The target was a glutaredoxin domain-containing protein from Finegoldia.

Target sequence: MKLKLYMSEKCPDCVDAIEILKNAGIDYEEINITDSMKNLKEFFTYRDNRKEFESIVKDNKVGVPMITDGKKIVFFEKLEDLRVFDED

Starting nanobody, numbered sequentially along its chain: QVQLVESGGGLVQAGGSLRLSCAASGFISSIVIMNWFRRAPGKEREFVAAIRLSDGFSFYTDSVQGRFTISRDHAKNTVSLQMNSLRPEDTAVYYCAALAFTPVDAEYYWGQGTRVTVSA

All structures and effects were computed rather than measured, with each outcome drawn from a comparison of how the predicted interfaces scored.

## Mutant 1: Leu99Met

Leu99Met, in CDR3, scored above the starting design. The leucine had packed only against target Phe44, whereas methionine also reached target Ile33, Leu40 and Val62. Its longer, flexible side chain probably filled this hydrophobic patch more completely, although several neighbouring contacts shifted too. This mutant became the current lead.

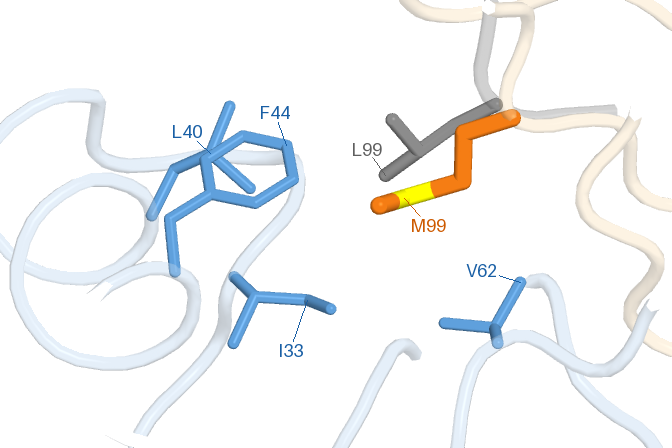
Leu99Met beside target Ile33, Leu40, Phe44 and Val62, with the old side chain in gray, the new one in orange and target residues in blue. These views use one predicted model apiece and draw its polar contacts as dashes; the text follows the consensus of the predictions, so the two can differ.

## Mutant 2: Arg52Lys and Ser58Asn

With Arg52Lys and Ser58Asn in CDR2, predicted affinity fell. Arg52 had hydrogen-bonded to the backbone of target Thr34 and Asp35 and rested against Met37; lysine exchanged these contacts for a salt bridge to Asp35. Asn58 found no stable partner. The branched guanidinium group may have suited the target backbone better than an amine, but neither substitution was tested alone.

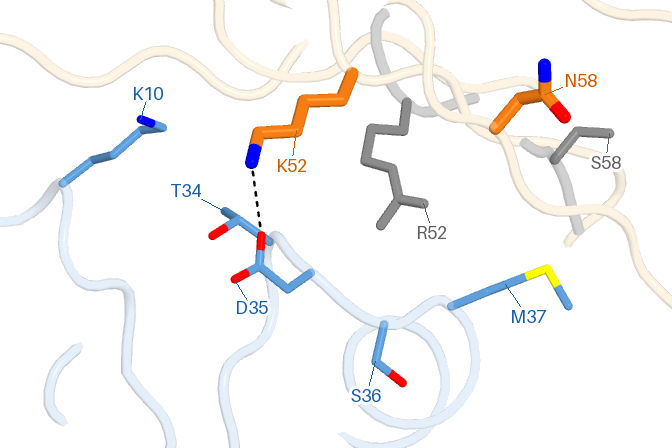
Arg52Lys and Ser58Asn near target Thr34, Asp35 and Met37.

## Mutant 3: Phe101Asn

The CDR3 substitution Phe101Asn was strongly disfavored by the calculation. The phenyl ring had lain against target Ser8, Lys10, Cys11 and Thr34, and without it the nanobody could not be placed reliably. This suggested that the ring was an anchor that a small polar amide could not replace.

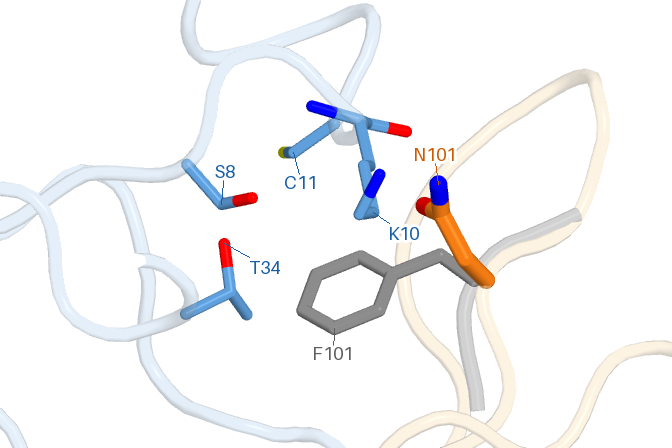
Phe101Asn, laid onto the earlier design's pose, with target Ser8, Lys10, Cys11 and Thr34.

## Mutant 4: Pro103Arg and Glu107Arg

Combining Pro103Arg and Glu107Arg in CDR3 gave a mutant that scored below the current lead. Position 103 still only grazed target Pro12, while Arg107 gained a hydrogen bond to the backbone of target Asp59. Elsewhere, framework hydrogen bonds to target Arg47 and Asp48 disappeared, as did the packing of binder Arg52 on target Met37. These shifts did not reveal which substitution was responsible.

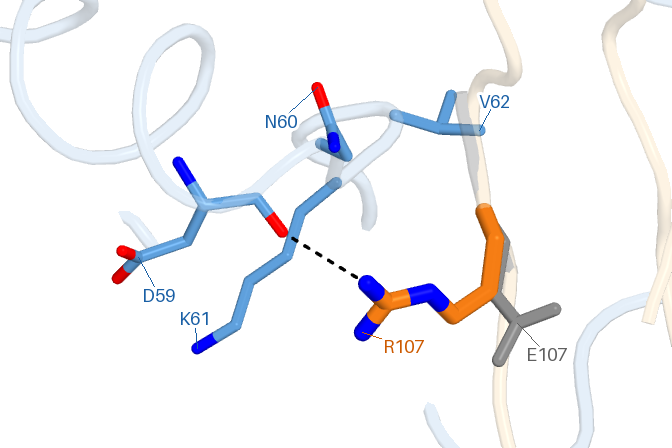
Glu107Arg beside target Asp59, Asn60, Lys61 and Val62.

## Mutant 5: Pro103Asp

Pro103Asp alone left predicted affinity essentially unchanged and was not retained. Like proline, aspartate made only glancing contact with target Pro12, and contacts elsewhere were both gained and lost. The position apparently lay far enough toward the rim to accept a negative charge.

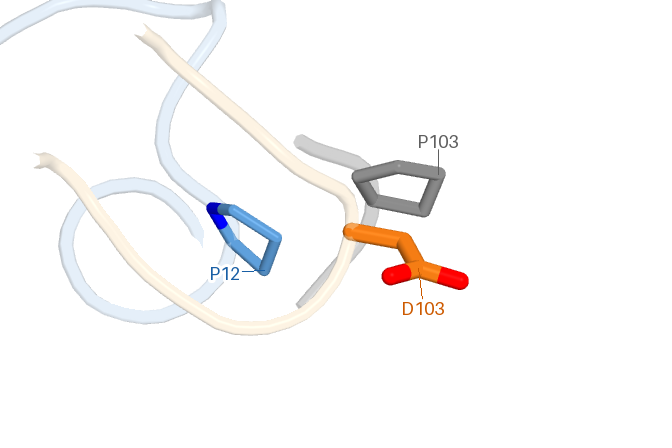
Pro103Asp next to target Pro12.

## Mutant 6: Phe57Val, Glu107Arg and Tyr108Phe

When Phe57Val in CDR2 was joined with Glu107Arg and Tyr108Phe in CDR3, the modelled interaction grew stronger. Val57 still touched target Met37, and Arg107 packed against target Asn60, which the glutamate had only brushed. Phe108 kept the tyrosine's contacts with target Arg47 and Val62 and its backbone hydrogen bond to Asn60, while adding Phe44. Binder Trp110 also gained a hydrogen bond to target Asn60.

A ring without a hydroxyl may have settled more readily against the hydrophobic patch, although the gain could only be assigned to the set. All three substitutions entered the current lead.

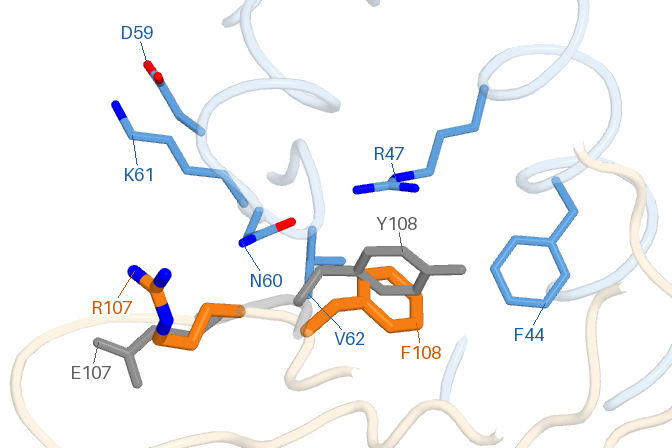
Tyr108Phe and Glu107Arg with target Phe44, Arg47, Asn60 and Val62.

## Mutant 7: Val32Glu, Arg52Phe and Phe59Glu

The mutant carrying Val32Glu, Arg52Phe and Phe59Glu was far inferior by the score. In CDR1, Glu32 kept contact with target Lys10 but lost Thr34. In CDR2, Phe52 spread over target residues 34 to 37 and Leu40 but could not make the arginine's hydrogen bonds, and Glu59 added a salt bridge to target Lys41. The new contacts presumably failed to repay the lost hydrogen bonds and the cost of partly burying carboxylates.

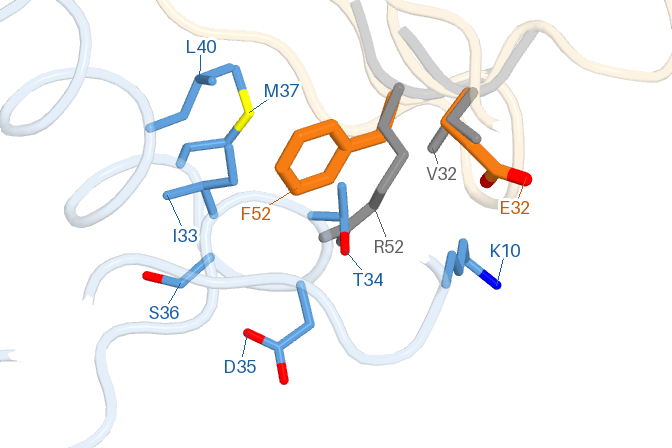
Arg52Phe and Val32Glu near target Lys10, Thr34, Asp35, Met37 and Leu40.

## Mutant 8: Ala106Trp and Phe108Arg

Predicted affinity fell sharply with Ala106Trp and Phe108Arg. Ala106 and Phe108 had paired the CDR3 backbone with that of target Val62 and Asn60, respectively, and both had packed against Val62. The mutant yielded no dependable binding geometry. Crowding by tryptophan or a charge introduced beside the hydrophobic patch were plausible causes, but could not be separated.

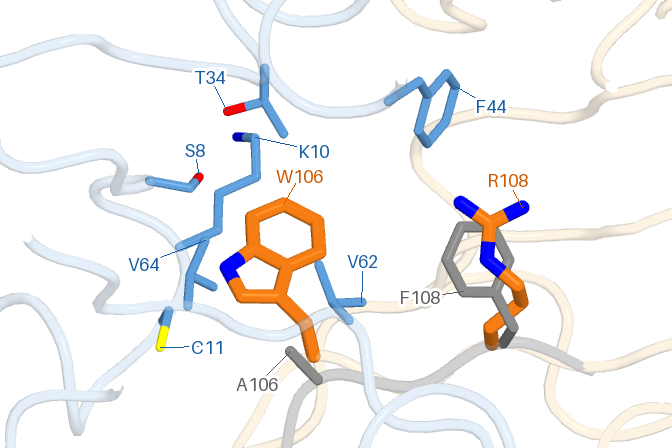
Ala106Trp and Phe108Arg, laid onto the earlier design's pose, with target Cys11, Phe44, Val62 and Val64.

## Mutant 9: Val57Asp and Pro103Arg

Val57Asp with Pro103Arg was favored by the calculation, and both were carried into the current lead. Asp57 lay against target Met37 as valine had, and Arg103 remained at the fringe of target Pro12. Binder Arg52 regained contact with target Met37, while binder Ile33 lost target Thr34. These small rearrangements did not clearly explain the improvement.

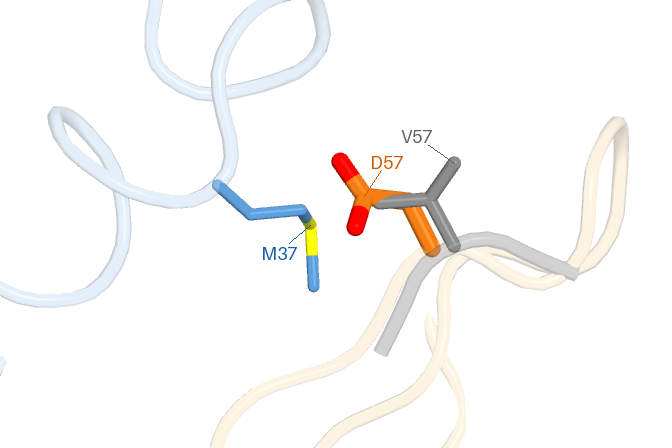
Val57Asp beside target Met37.

## Mutant 10: Arg107Met and Phe108Tyr

After Arg107Met and Phe108Tyr, the modelled interaction became much weaker. Both positions kept their target partners, but binder Met99 lost contact with target Leu40, and binder Trp110 lost its hydrogen bond to target Asn60. That bond had appeared when Arg107 and Phe108 were introduced, so one or both may have helped to seat the surrounding residues.

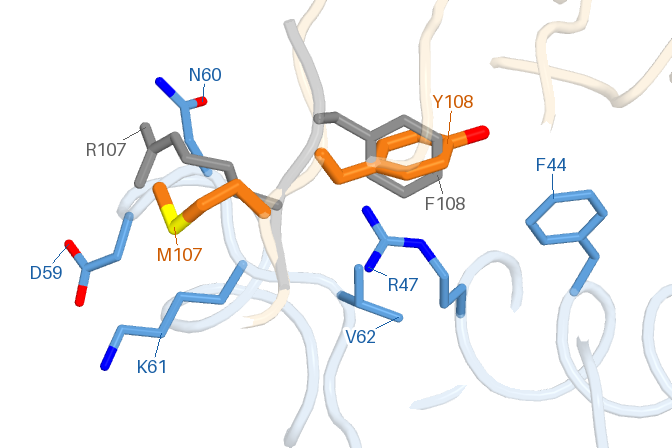
Phe108Tyr and Arg107Met with target Phe44, Arg47, Asn60 and Val62.

## Mutant 11: Ile33Met and Thr102Trp

Ile33Met in CDR1, together with Thr102Trp in CDR3, scored far below the current lead. Met33 retained the contacts with target Met37 and Leu40, whereas Trp102 made no lasting contact where threonine had skimmed target Lys10 and Pro12. Binder Arg52, Met99 and Arg107 lost their packing against target Met37, Leu40 and Asn60, respectively. Added bulk at either site may therefore have disturbed the wider fit.

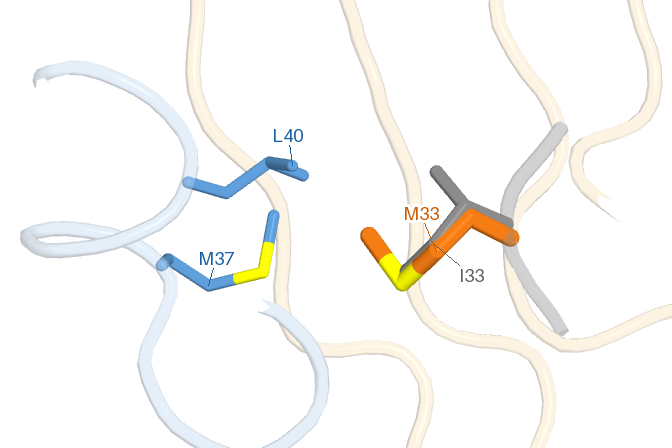
Ile33Met next to target Met37 and Leu40.

## Mutant 12: Ser29Asp and Arg103Asp

Ser29Asp and Arg103Asp together scored level with the current lead, which was kept. Position 29 in CDR1 had no persistent target contact before or after, and position 103 stayed in marginal contact with target Pro12. Tolerance of a charge reversal was consistent with a largely solvent-exposed side chain.

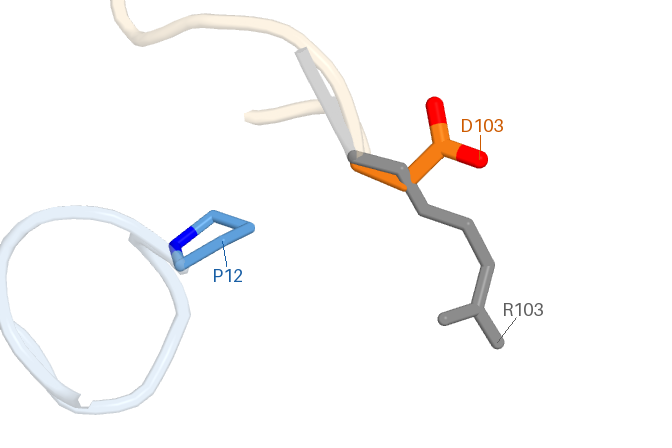
Arg103Asp beside target Pro12.

## Mutant 13: Ile33Val

The binder substitution Ile33Val made no appreciable difference to predicted affinity and was not adopted. Valine, smaller by one carbon, held on to target Leu40 but no longer reached Met37. The latter contact thus seemed dispensable, perhaps because CDR2 also covered that methionine.

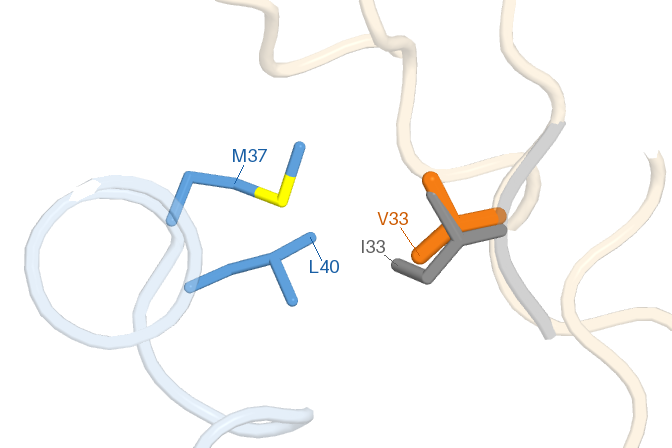
Ile33Val with target Met37 and Leu40.

## Mutant 14: Asp57Asn, Phe59Leu and Arg107Lys

The calculation disfavored the combination of Asp57Asn, Phe59Leu and Arg107Lys. Asn57 preserved contact with target Met37. Leu59 still met target Met37, Leu40 and Lys41 but fell short of Phe44, and Lys107 only brushed target Asn60. Although each exchange was conservative, looser packing at positions 59 and 107 may have outweighed the contacts gained elsewhere, including that of binder Phe37 with target Phe44.

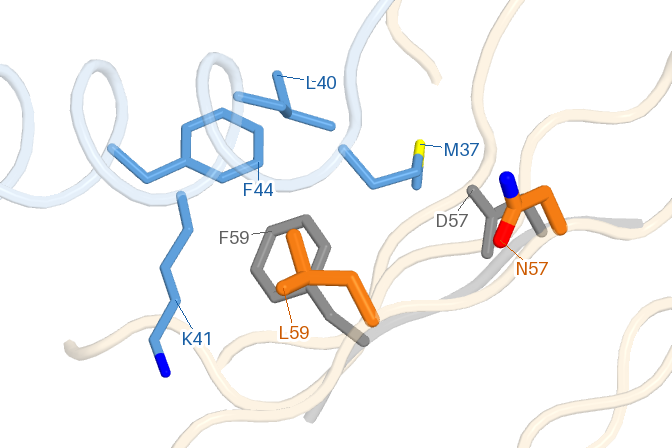
Phe59Leu and Asp57Asn near target Met37, Leu40, Lys41 and Phe44.

## Mutant 15: Ile33Val and Ser58Trp

Pairing Ile33Val with Ser58Trp left the modelled interaction about as strong as before, and the current lead stood. Val33 again kept target Leu40 and lost Met37. Despite its size, Trp58 touched target Met37 as lightly as serine had, suggesting that this side chain pointed away from the interface.

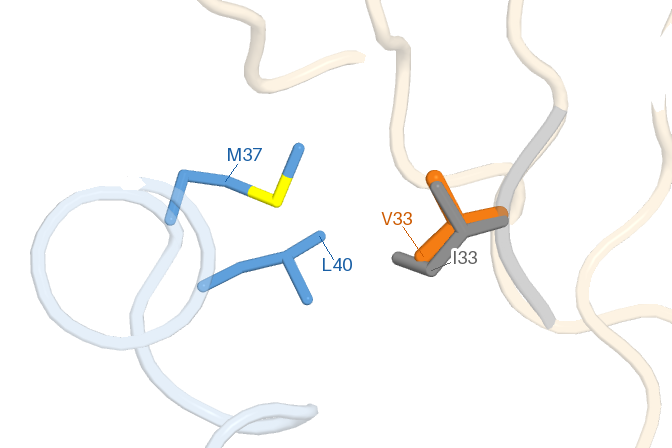
Ile33Val beside target Met37 and Leu40.

## Mutant 16: Val32Gln, Ala106Glu and Arg107Asn

With Val32Gln, Ala106Glu and Arg107Asn, predicted affinity dropped steeply. Gln32 lost target Thr34, and Asn107 no longer packed closely against target Asn60. Glu106 still touched target Val62 but lacked the backbone hydrogen bond, and its carboxylate lay near target Asp13. Charge repulsion and broken backbone pairing were likely contributors, although the other substitutions could have shared in the loss.

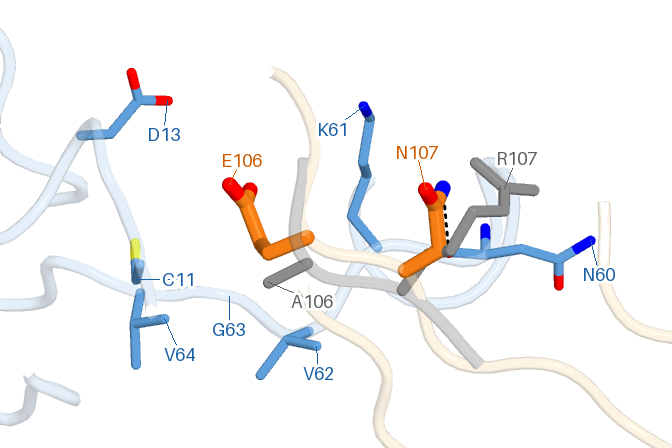
Ala106Glu and Arg107Asn with target Asp13, Asn60, Lys61 and Val62.

## Mutant 17: Ser58Thr, Arg103Lys and Phe108Ile

Ser58Thr, Arg103Lys and Phe108Ile produced a mutant that was inferior by the score. Positions 58 and 103 remained peripheral. Ile108 kept the backbone hydrogen bond to target Asn60 and the contact with Val62, but lost Phe44 and Arg47, and binder Phe59 and Arg107 also lost packing. A short, branched side chain probably could not span the surface covered by the ring, though its effect was not isolated.

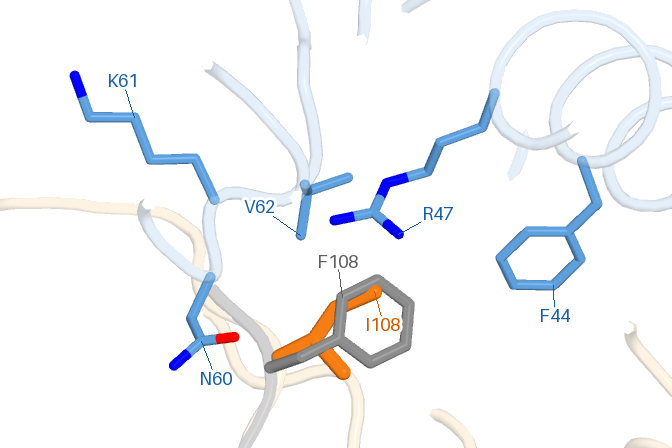
Phe108Ile near target Phe44, Arg47, Asn60 and Val62.

## Mutant 18: Ser58Thr and Arg103Pro

Ser58Thr with Arg103Pro scored below the current lead. Before and after, position 58 only grazed target Met37 and position 103 only grazed target Pro12, so the contacts offered no explanation. An effect on loop conformation was possible but was not demonstrated.

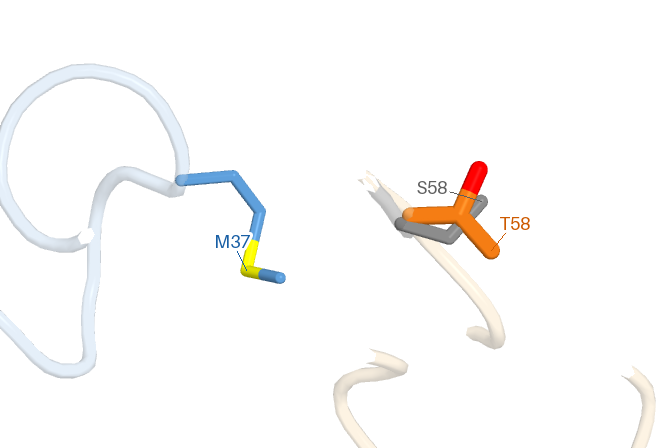
Ser58Thr next to target Met37.

## The final design and the preferences of the target

The best design overall was mutant 9, which scored far above the starting nanobody and had a confidently predicted interface. It differed from the start by Phe57Asp, Leu99Met, Pro103Arg, Glu107Arg and Tyr108Phe.

Final sequence: QVQLVESGGGLVQAGGSLRLSCAASGFISSIVIMNWFRRAPGKEREFVAAIRLSDGDSFYTDSVQGRFTISRDHAKNTVSLQMNSLRPEDTAVYYCAAMAFTRVDARFYWGQGTRVTVSA

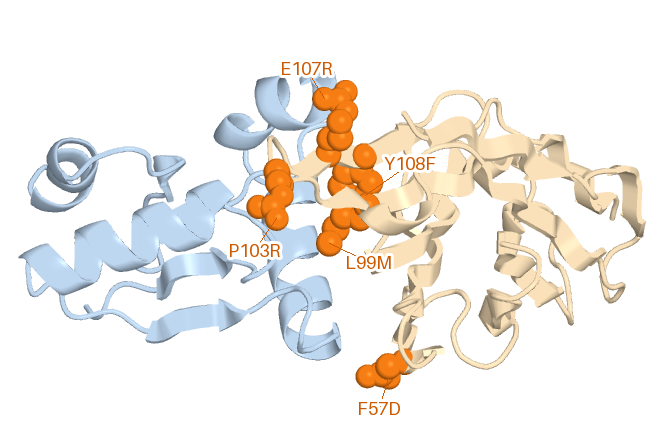
The whole final complex, with the target in pale blue, the binder in pale orange and the side chains that differ from the start as orange spheres.

The predictions favored a binder that covered the target's hydrophobic Met37, Leu40, Phe44 and Val62 with well-fitted nonpolar side chains: methionine at 99, phenylalanine at 59 and 108, and isoleucine or valine at 33. Single substitutions gave the clearest support to Met99 and to the aromatic ring of Phe101, which lay against the target loop around Cys11. Around this core, the preferred designs kept valine at 32, arginine at 52 to hydrogen-bond to the target backbone, a small alanine at 106 where the backbones paired, and arginine at 107 in the company of Phe108.

Binder positions 29, 57, 58 and 103 accepted quite different side chains, although not in every combination. The calculation disfavored a small polar residue at 101. It also disfavored combinations that replaced Arg52, put bulk or negative charge at 106, made position 32 polar, or removed the phenylalanine at 59 or 108. New salt bridges did not rescue mutants that had given up backbone hydrogen bonds to the target.